# Reading a minibinder interface through its mutants

The target is a DUF5640 domain-containing protein from Zunongwangia, and the binder is a 64-residue miniprotein. All structures and binding changes here are computed, not measured in the lab.

Target: MKKLFFCLGILLFFLTTSCNSDDGYDADPDLETRRKWLVNENEWKFSGLNFIDVNESDPAIIANLEQQLKNSLEQNVYIFNEDGTGSLIARQNRYAFNFKVSETEITLTGGIQDVWNGYDIDNGALTFFTKGESYISGKNLSYAVRLTYK

Starting binder: DDLDDDLDDLLFLFDHAVLFRGVDPDTALERIRREFGLDDEAFRRVVAYLRENADSGIEFRPPQ

The binder leans mainly on its first helix. Asp9 hydrogen-bonds to target Asn93 and Tyr95, Phe12 rests on target Leu88, Ala90 and Tyr95, and Leu11 and Asp15 meet target Arg91. Binder Leu19 and Phe20 lie against a target helix, while the backbone around them bonds to the target's Glu133 to Tyr135 strand. Each mutant is built from the best design so far, the incumbent, and compared with it.

## 1. Asp8 to Glu, Leu11 to Glu, Val23 to Ala

With these mutations, the binder is predicted to bind much less strongly. No reliable pose emerges. Asp8 and Val23 only graze the target, whereas Leu11 packs against target Arg91. Glutamate may offer that arginine a poorer nonpolar surface, but the mutations cannot be separated.

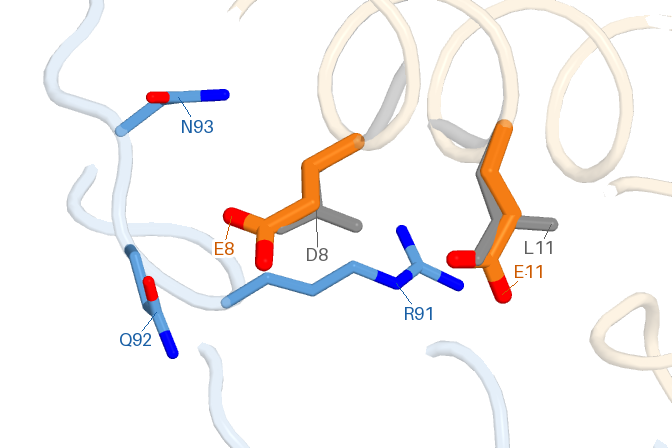
Asp8 to Glu and Leu11 to Glu are overlaid on the earlier pose near target Arg91, Gln92 and Asn93, with old side chains gray, new ones orange and target residues blue. Here and below, any dashes link polar atoms that lie close in one sampled model; the discussion ignores those that don't recur across predictions.

## 2. Asp4 to Glu, Asp15 to Tyr, Phe20 to Arg

This combination is expected to hurt binding badly, and its placement is uncertain. Asp4 has no stable contact to lose. Tyrosine cannot keep Asp15's salt bridge to target Arg91, and arginine puts a charge where Phe20 meets target Leu69, Ser72 and Leu73. Either could be costly.

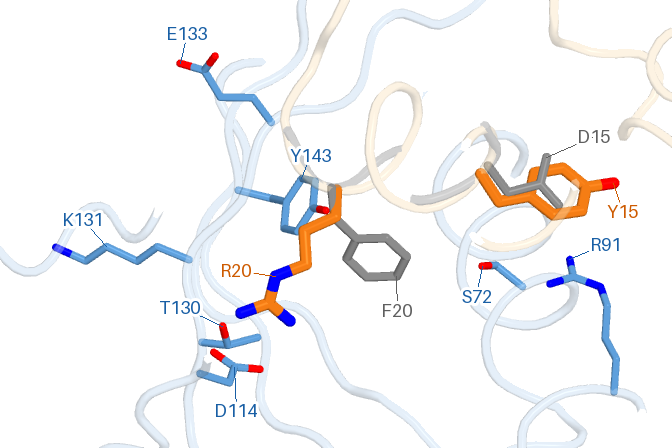
Phe20 to Arg and Asp15 to Tyr are overlaid near target Ser72, Arg91, Asp114 and Glu133.

## 3. Asp15 to Tyr, Arg21 to Lys

This pair is predicted to weaken binding sharply, leaving no convincing complex. Arg21 bonds to target Glu133 through its backbone, which lysine could also do. The lost Asp15 salt bridge is therefore the likelier suspect in this background.

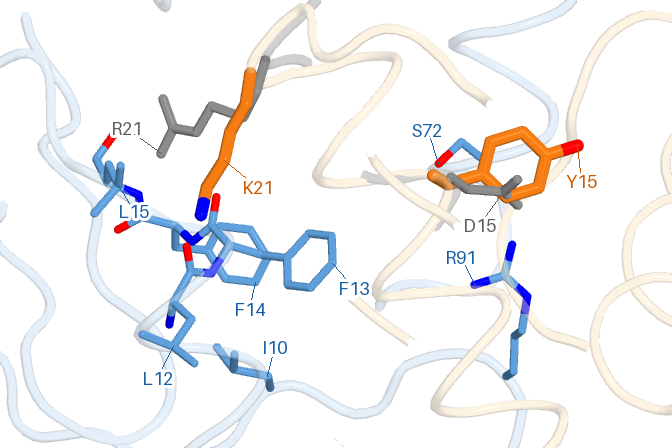
Arg21 to Lys and Asp15 to Tyr are overlaid near target Phe13, Phe14, Ser72 and Arg91.

## 4. Asp5 to Val, Arg21 to Lys

Relative to the incumbent, this mutant is predicted to bind better, and both mutations are carried forward. Lys21 keeps the backbone bond to target Glu133, and Val5 merely brushes target Lys2. Elsewhere, binder Asp6 gains a hydrogen bond to target Asn93, and binder Phe12 and Phe36 reach target Ile10 and Phe6, respectively. The benefit may be indirect.

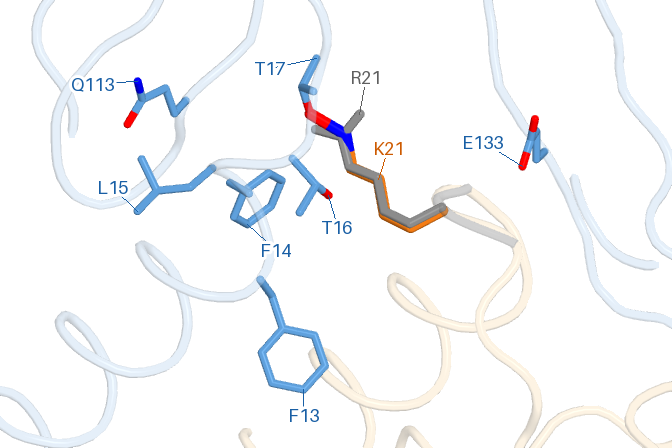
Arg21 to Lys is shown with target Phe13, Phe14 and Glu133.

## 5. Leu11 to Arg, Leu13 to Ile, Lys21 to Val, Val23 to Lys

The predicted consequence is a large loss, with no settled binding mode. Arg11 would bring a positive charge beside target Arg91. Branched isoleucine might disturb Leu13's packing on the target's hydrophobic N-terminal stretch, and valine might strain the backbone pairing at position 21. Val23 has little contact to lose.

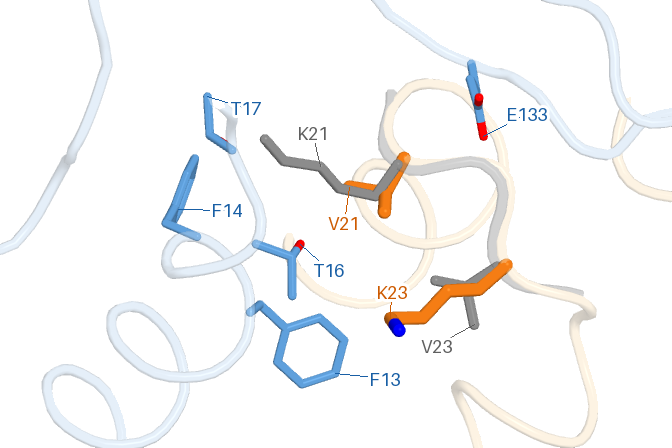
Lys21 to Val and Val23 to Lys are overlaid near target Phe13, Phe14 and Glu133.

## 6. Asp15 to Tyr, Phe20 to Arg, Asn53 to Glu

With these in place, the binder is predicted to fall far short of the incumbent, and it docks unreliably. Asp15 and Asn53 both have only marginal contacts in the incumbent. Phe20 still packs on target Leu69, Ser72 and Leu73, so its replacement is the most obvious chemical concern.

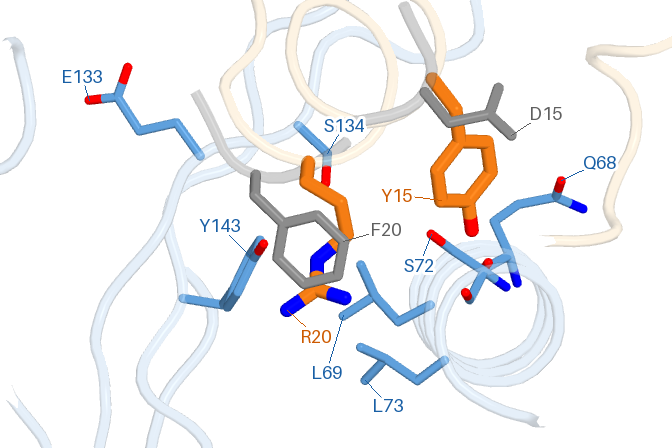
Phe20 to Arg and Asp15 to Tyr are overlaid near target Leu69, Ser72 and Leu73.

## 7. Leu13 to Tyr, Lys21 to Arg, Asp24 to Glu, Asp55 to Gly

So mutated, the binder is expected to bind far more weakly, and no trustworthy pose remains. Glycine removes the side chain with which Asp55 meets target Gln68 and Asn71, and it may loosen that loop. Tyrosine adds bulk where Leu13 packs. The other two mutations preserve charge, though none of the four can be cleared.

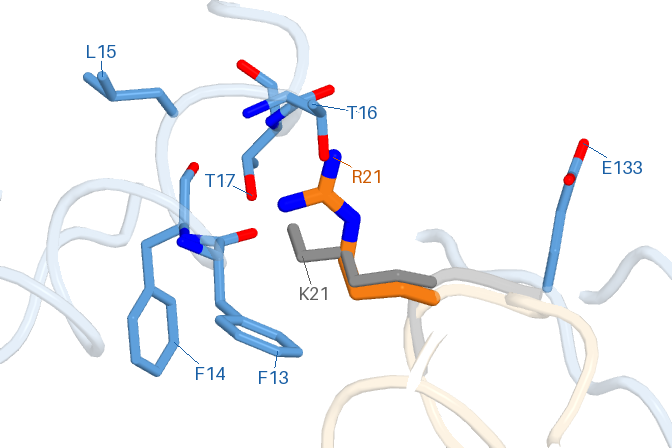
Lys21 to Arg is overlaid near target Phe13, Phe14 and Glu133.

## 8. Asp24 to Ser, Glu35 to Pro

This pair hurts predicted binding severely, and the binder's position becomes doubtful. Asp24 rests on target Tyr135, and Glu35 on target Gly9. Proline lacks the amide hydrogen a helix needs, so it may distort the binder's second helix. The smaller serine may also give up some packing.

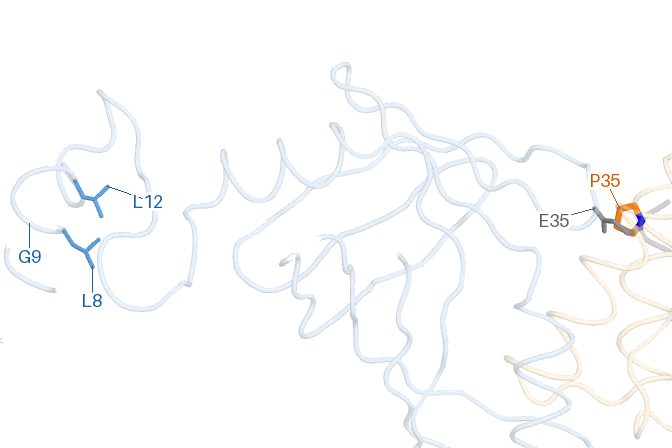
Glu35 to Pro is shown with target Leu8, Gly9 and Leu12.

## 9. Asp8 to Ile, Asp9 to Trp, Asp55 to Thr

These mutations are predicted to weaken binding greatly, with no dependable arrangement of the chains. Asp9 forms a salt bridge with target Lys3 and hydrogen bonds to target Asn93 and Tyr95, a network that bulky tryptophan is unlikely to reproduce. Asp55's bond to target Gln68 is also at risk, while Asp8 makes little contact.

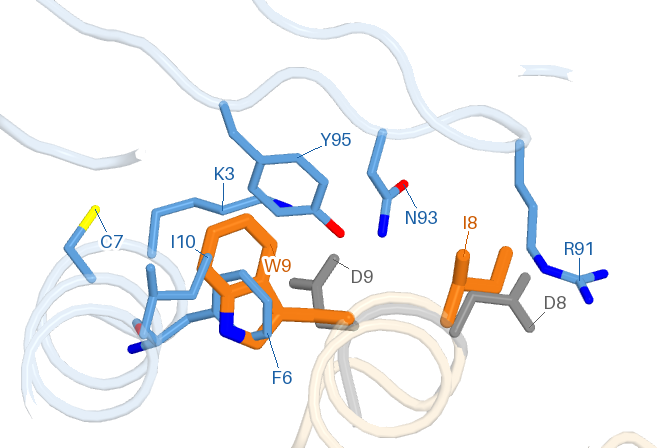
Asp9 to Trp and Asp8 to Ile are overlaid near target Lys3, Asn93 and Tyr95.

## 10. Arg31 to Met, Ile32 to Leu

This mutant is expected to bind about as well as the incumbent, which is retained. Both second-helix positions lose touch with target Phe13, and the binder also gives up contacts with target Lys3, Phe6 and Ile10. That suggests these contacts with the target's N-terminal stretch contribute little.

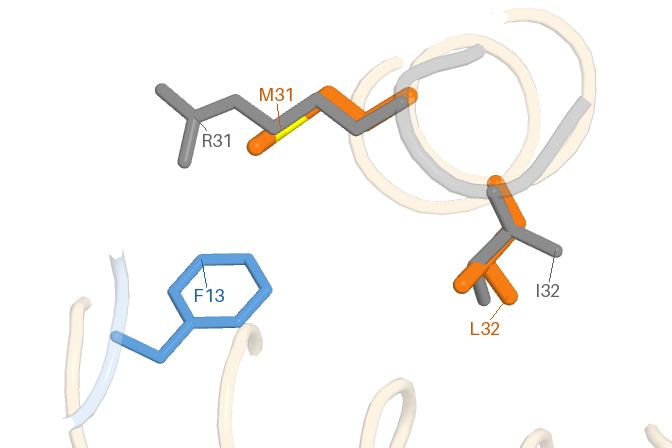
Arg31 to Met and Ile32 to Leu are shown with target Phe13.

## 11. Asp1 to Ser, Asp24 to Glu, Asn53 to Glu

The predicted result is a gain, and this mutant becomes the incumbent. Glu53, in the third helix, turns a glancing contact with target Arg91 into a salt bridge, and binder Asp8 forms another with the same arginine. Glu24 still packs on target Tyr135, and Ser1 stays free. Charge pairing is a plausible explanation, although Glu53 is not tested alone and does not rescue mutant 6.

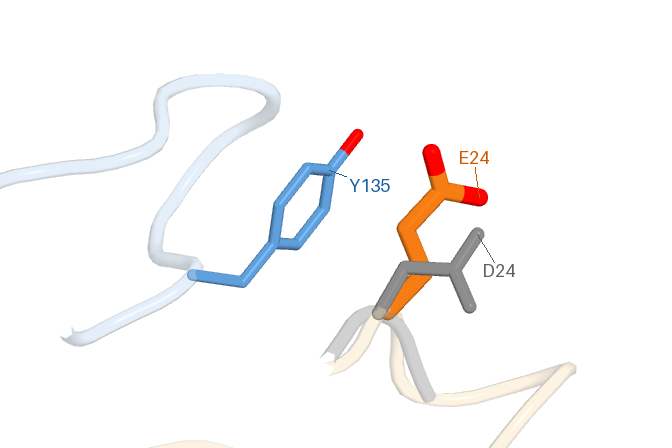
Asp24 to Glu is shown with target Tyr135.

## 12. Leu11 to Glu, Phe12 to Tyr, Leu19 to Gln

Carrying these mutations, the binder is predicted to trail the incumbent badly and lacks a credible pose. All three make packing residues more polar. Leu11 lies on target Arg91, Phe12 on target Leu88, Ala90, Tyr95 and Ile112, and Leu19 on target Gln68 and Ile136. Burying polar groups without partners could explain the loss.

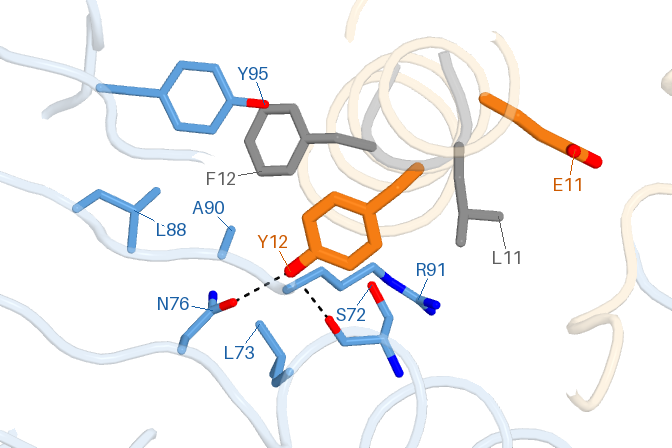
Phe12 to Tyr and Leu11 to Glu are shown with target Leu88, Ala90, Arg91 and Tyr95.

## 13. Asp4 to Glu, Asp15 to Tyr

With this pair, the binder is expected to bind much less strongly, and the complex is poorly defined. Asp4 only skims target Lys2, and Asp15 only skims target Ser72. Such slight contacts do not explain the result.

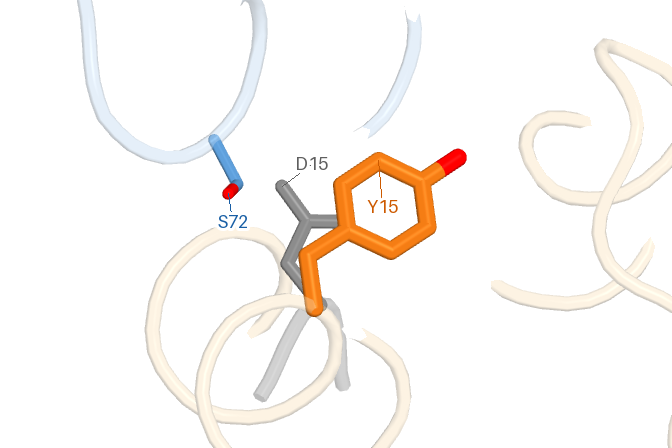
Asp15 to Tyr is shown with target Ser72.

## 14. Leu13 to Arg, Phe20 to Arg

These two arginines hurt predicted binding. Arg13 loses leucine's packing on target Phe6, Ile10 and Phe13. Arg20 keeps its backbone bond, gains a salt bridge to target Asp114 and hydrogen-bonds to target Tyr143, but leaves target Leu69 and Leu73. The bridge from binder Glu53 to target Arg91 also disappears. The new polar bonds apparently do not repay these losses.

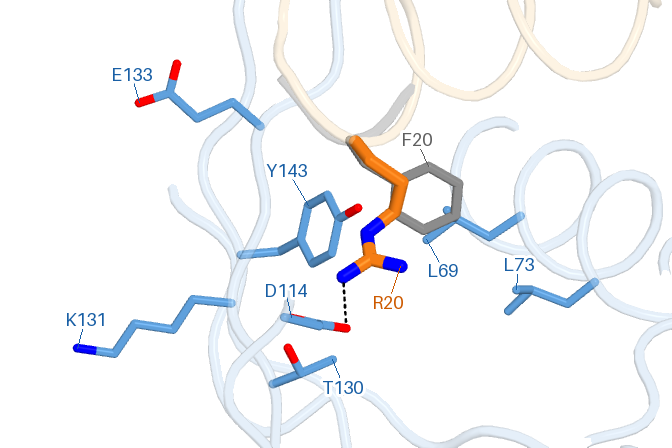
Phe20 to Arg is shown with target Leu69, Leu73, Asp114 and Tyr143.

## 15. Val5 to Arg, Asp15 to Tyr

This pair is predicted to strengthen binding, and both mutations are kept. Where Val5 has no stable contact, Arg5 bonds through the backbone to target Asn93. Tyr15 packs on target Ser72, and binder Asp8 and Leu19 gain contacts with target Gln92 and Leu69, respectively.

Compare mutant 13, built on the same incumbent. Tyr15 accompanies a large predicted loss with Glu4 but a gain with Arg5, so its value seems to depend on its company.

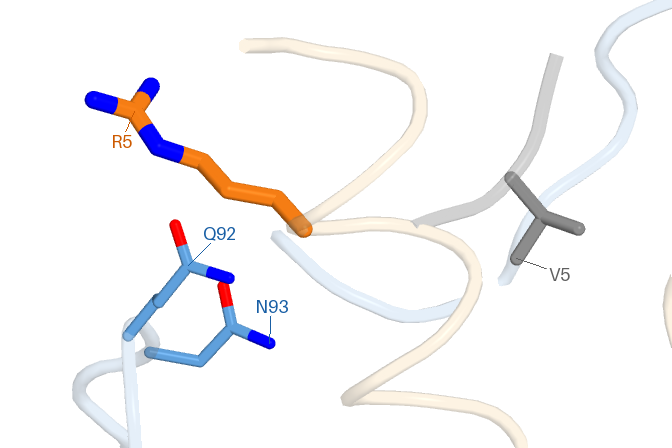
Val5 to Arg is shown near target Gln92 and Asn93, with the old binder laid onto the new pose.

## 16. Asp6 to Leu, His16 to Gln, Glu30 to Arg, Ala54 to Val

This mutant is expected to bind better than the incumbent and replaces it. None of the four new side chains holds a stable target contact. Elsewhere, binder Tyr49 and Asp55 gain hydrogen bonds to target Arg91 and Gln68, respectively, and Asp8 packs on target Gln92. A subtle change in the binder's shape or charge is possible, but the mutated sites offer no direct explanation.

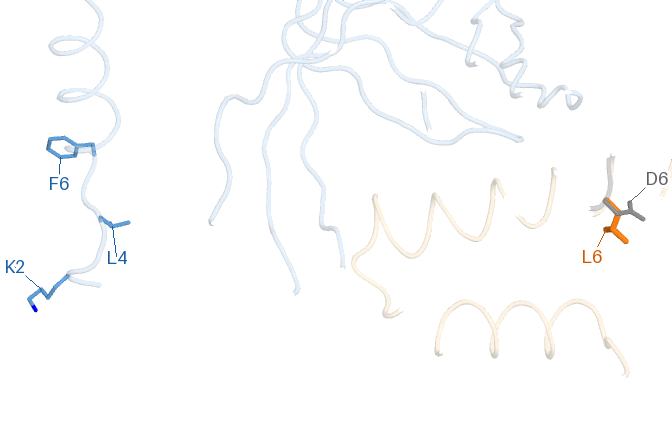
Asp6 to Leu is shown with target Lys2, Leu4 and Phe6.

## 17. Arg5 to Tyr, Asp9 to Ile

Here the prediction is a loss. Tyr5 packs on target Gln92 and Asn93 but lacks Arg5's backbone bond. Ile9 cannot replace aspartate's hydrogen bond to target Tyr95, and binder Tyr49 lets go of target Arg91. This polar edge seems to reward hydrogen bonding more than added hydrophobicity.

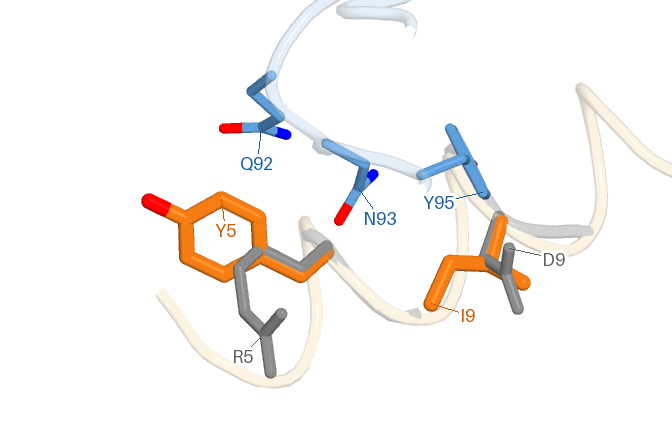
Arg5 to Tyr and Asp9 to Ile are shown with target Gln92, Asn93 and Tyr95.

## 18. Arg5 to Asp, Lys21 to Arg, Glu53 to Asn

With these starting residues restored, the binder is predicted to underperform the incumbent by a wide margin. Asp5 pairs with target Lys2, and binder positions 4, 5 and 8 lose contacts at target Gln92 and Asn93. Asn53 reduces the salt bridge with target Arg91 to a hydrogen bond. Arg21 adds packing on target Phe13 and Phe14, apparently without compensating.

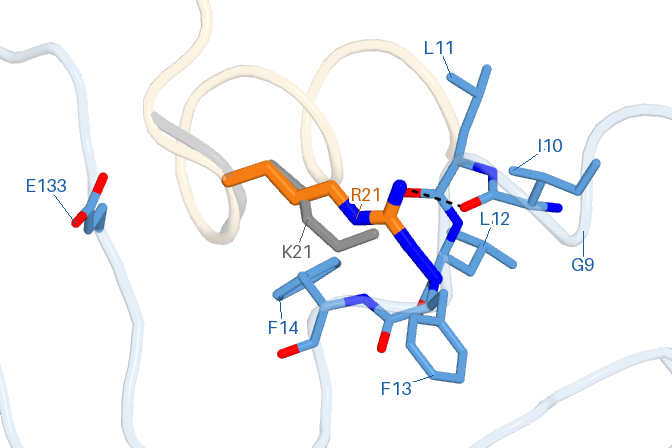
Lys21 to Arg is shown near target Phe13, Phe14 and Glu133, with the old binder laid onto the new pose.

## 19. Asp4 to Glu, Asp9 to Ala, Tyr15 to Asn

So changed, the binder is expected to bind far less strongly. Glu4 loses the backbone bond to target Gln92, and Ala9 loses the hydrogen bond to target Tyr95. Asn15 still meets target Ser72, but binder Leu19 and Gly57 lose contacts with target Leu69 and Asn64, respectively. Several anchors seem to loosen together.

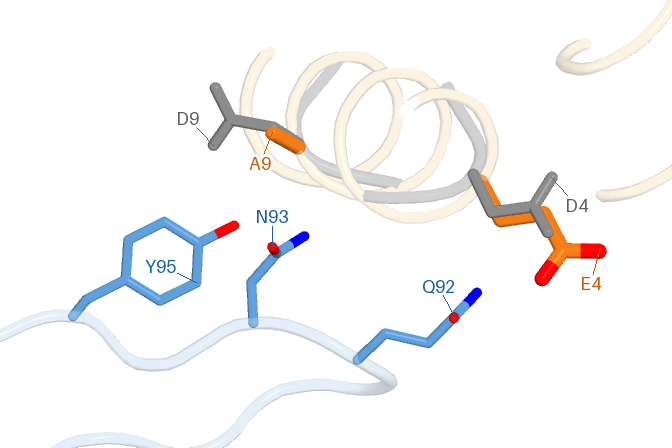
Asp9 to Ala and Asp4 to Glu are shown with target Gln92, Asn93 and Tyr95.

## The best design and what the target favors

The best design is mutant 16, which also carries the mutations of mutants 4, 11 and 15, except that Arg5 supersedes Val5. It is predicted to bind far better than the start, with a confidently modelled interface.

Final binder: SDLDRLLDDLLFLFYQAVLFKGVEPDTALRRIRREFGLDDEAFRRVVAYLREEVDSGIEFRPPQ

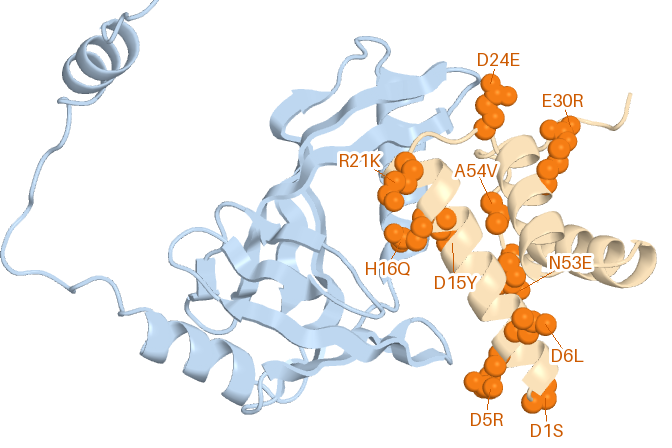
The final complex shows the target in pale blue and the binder in pale orange, with side chains that differ from the start as orange spheres.

The predictions favor a nonpolar center: binder Phe12 against target Leu88, Ala90, Tyr95 and Ile112, and binder Leu19 and Phe20 against the target's Gln68 to Leu73 helix. Beside it, the backbone of binder residues 18 to 22 pairs with the target's Glu133 to Tyr135 strand.

The rim favors polar partners. Target Arg91 takes acids at binder positions 8 and 53, a hydrogen bond from Tyr49 and packing from Leu11. Binder Asp9 and Asp55 bond to target Tyr95 and Gln68, respectively, while Asp4 and Arg5 hold the target's Gln92 and Asn93 loop. Tyr15 is favored only in the company of Arg5.

The predictions argue against charge at binder positions 11 and 20, added polarity at 12 and 19, replacing Asp4, Asp9 or Asp55, and proline within the second helix. Every mutant changes several residues, so these remain inferences about combinations.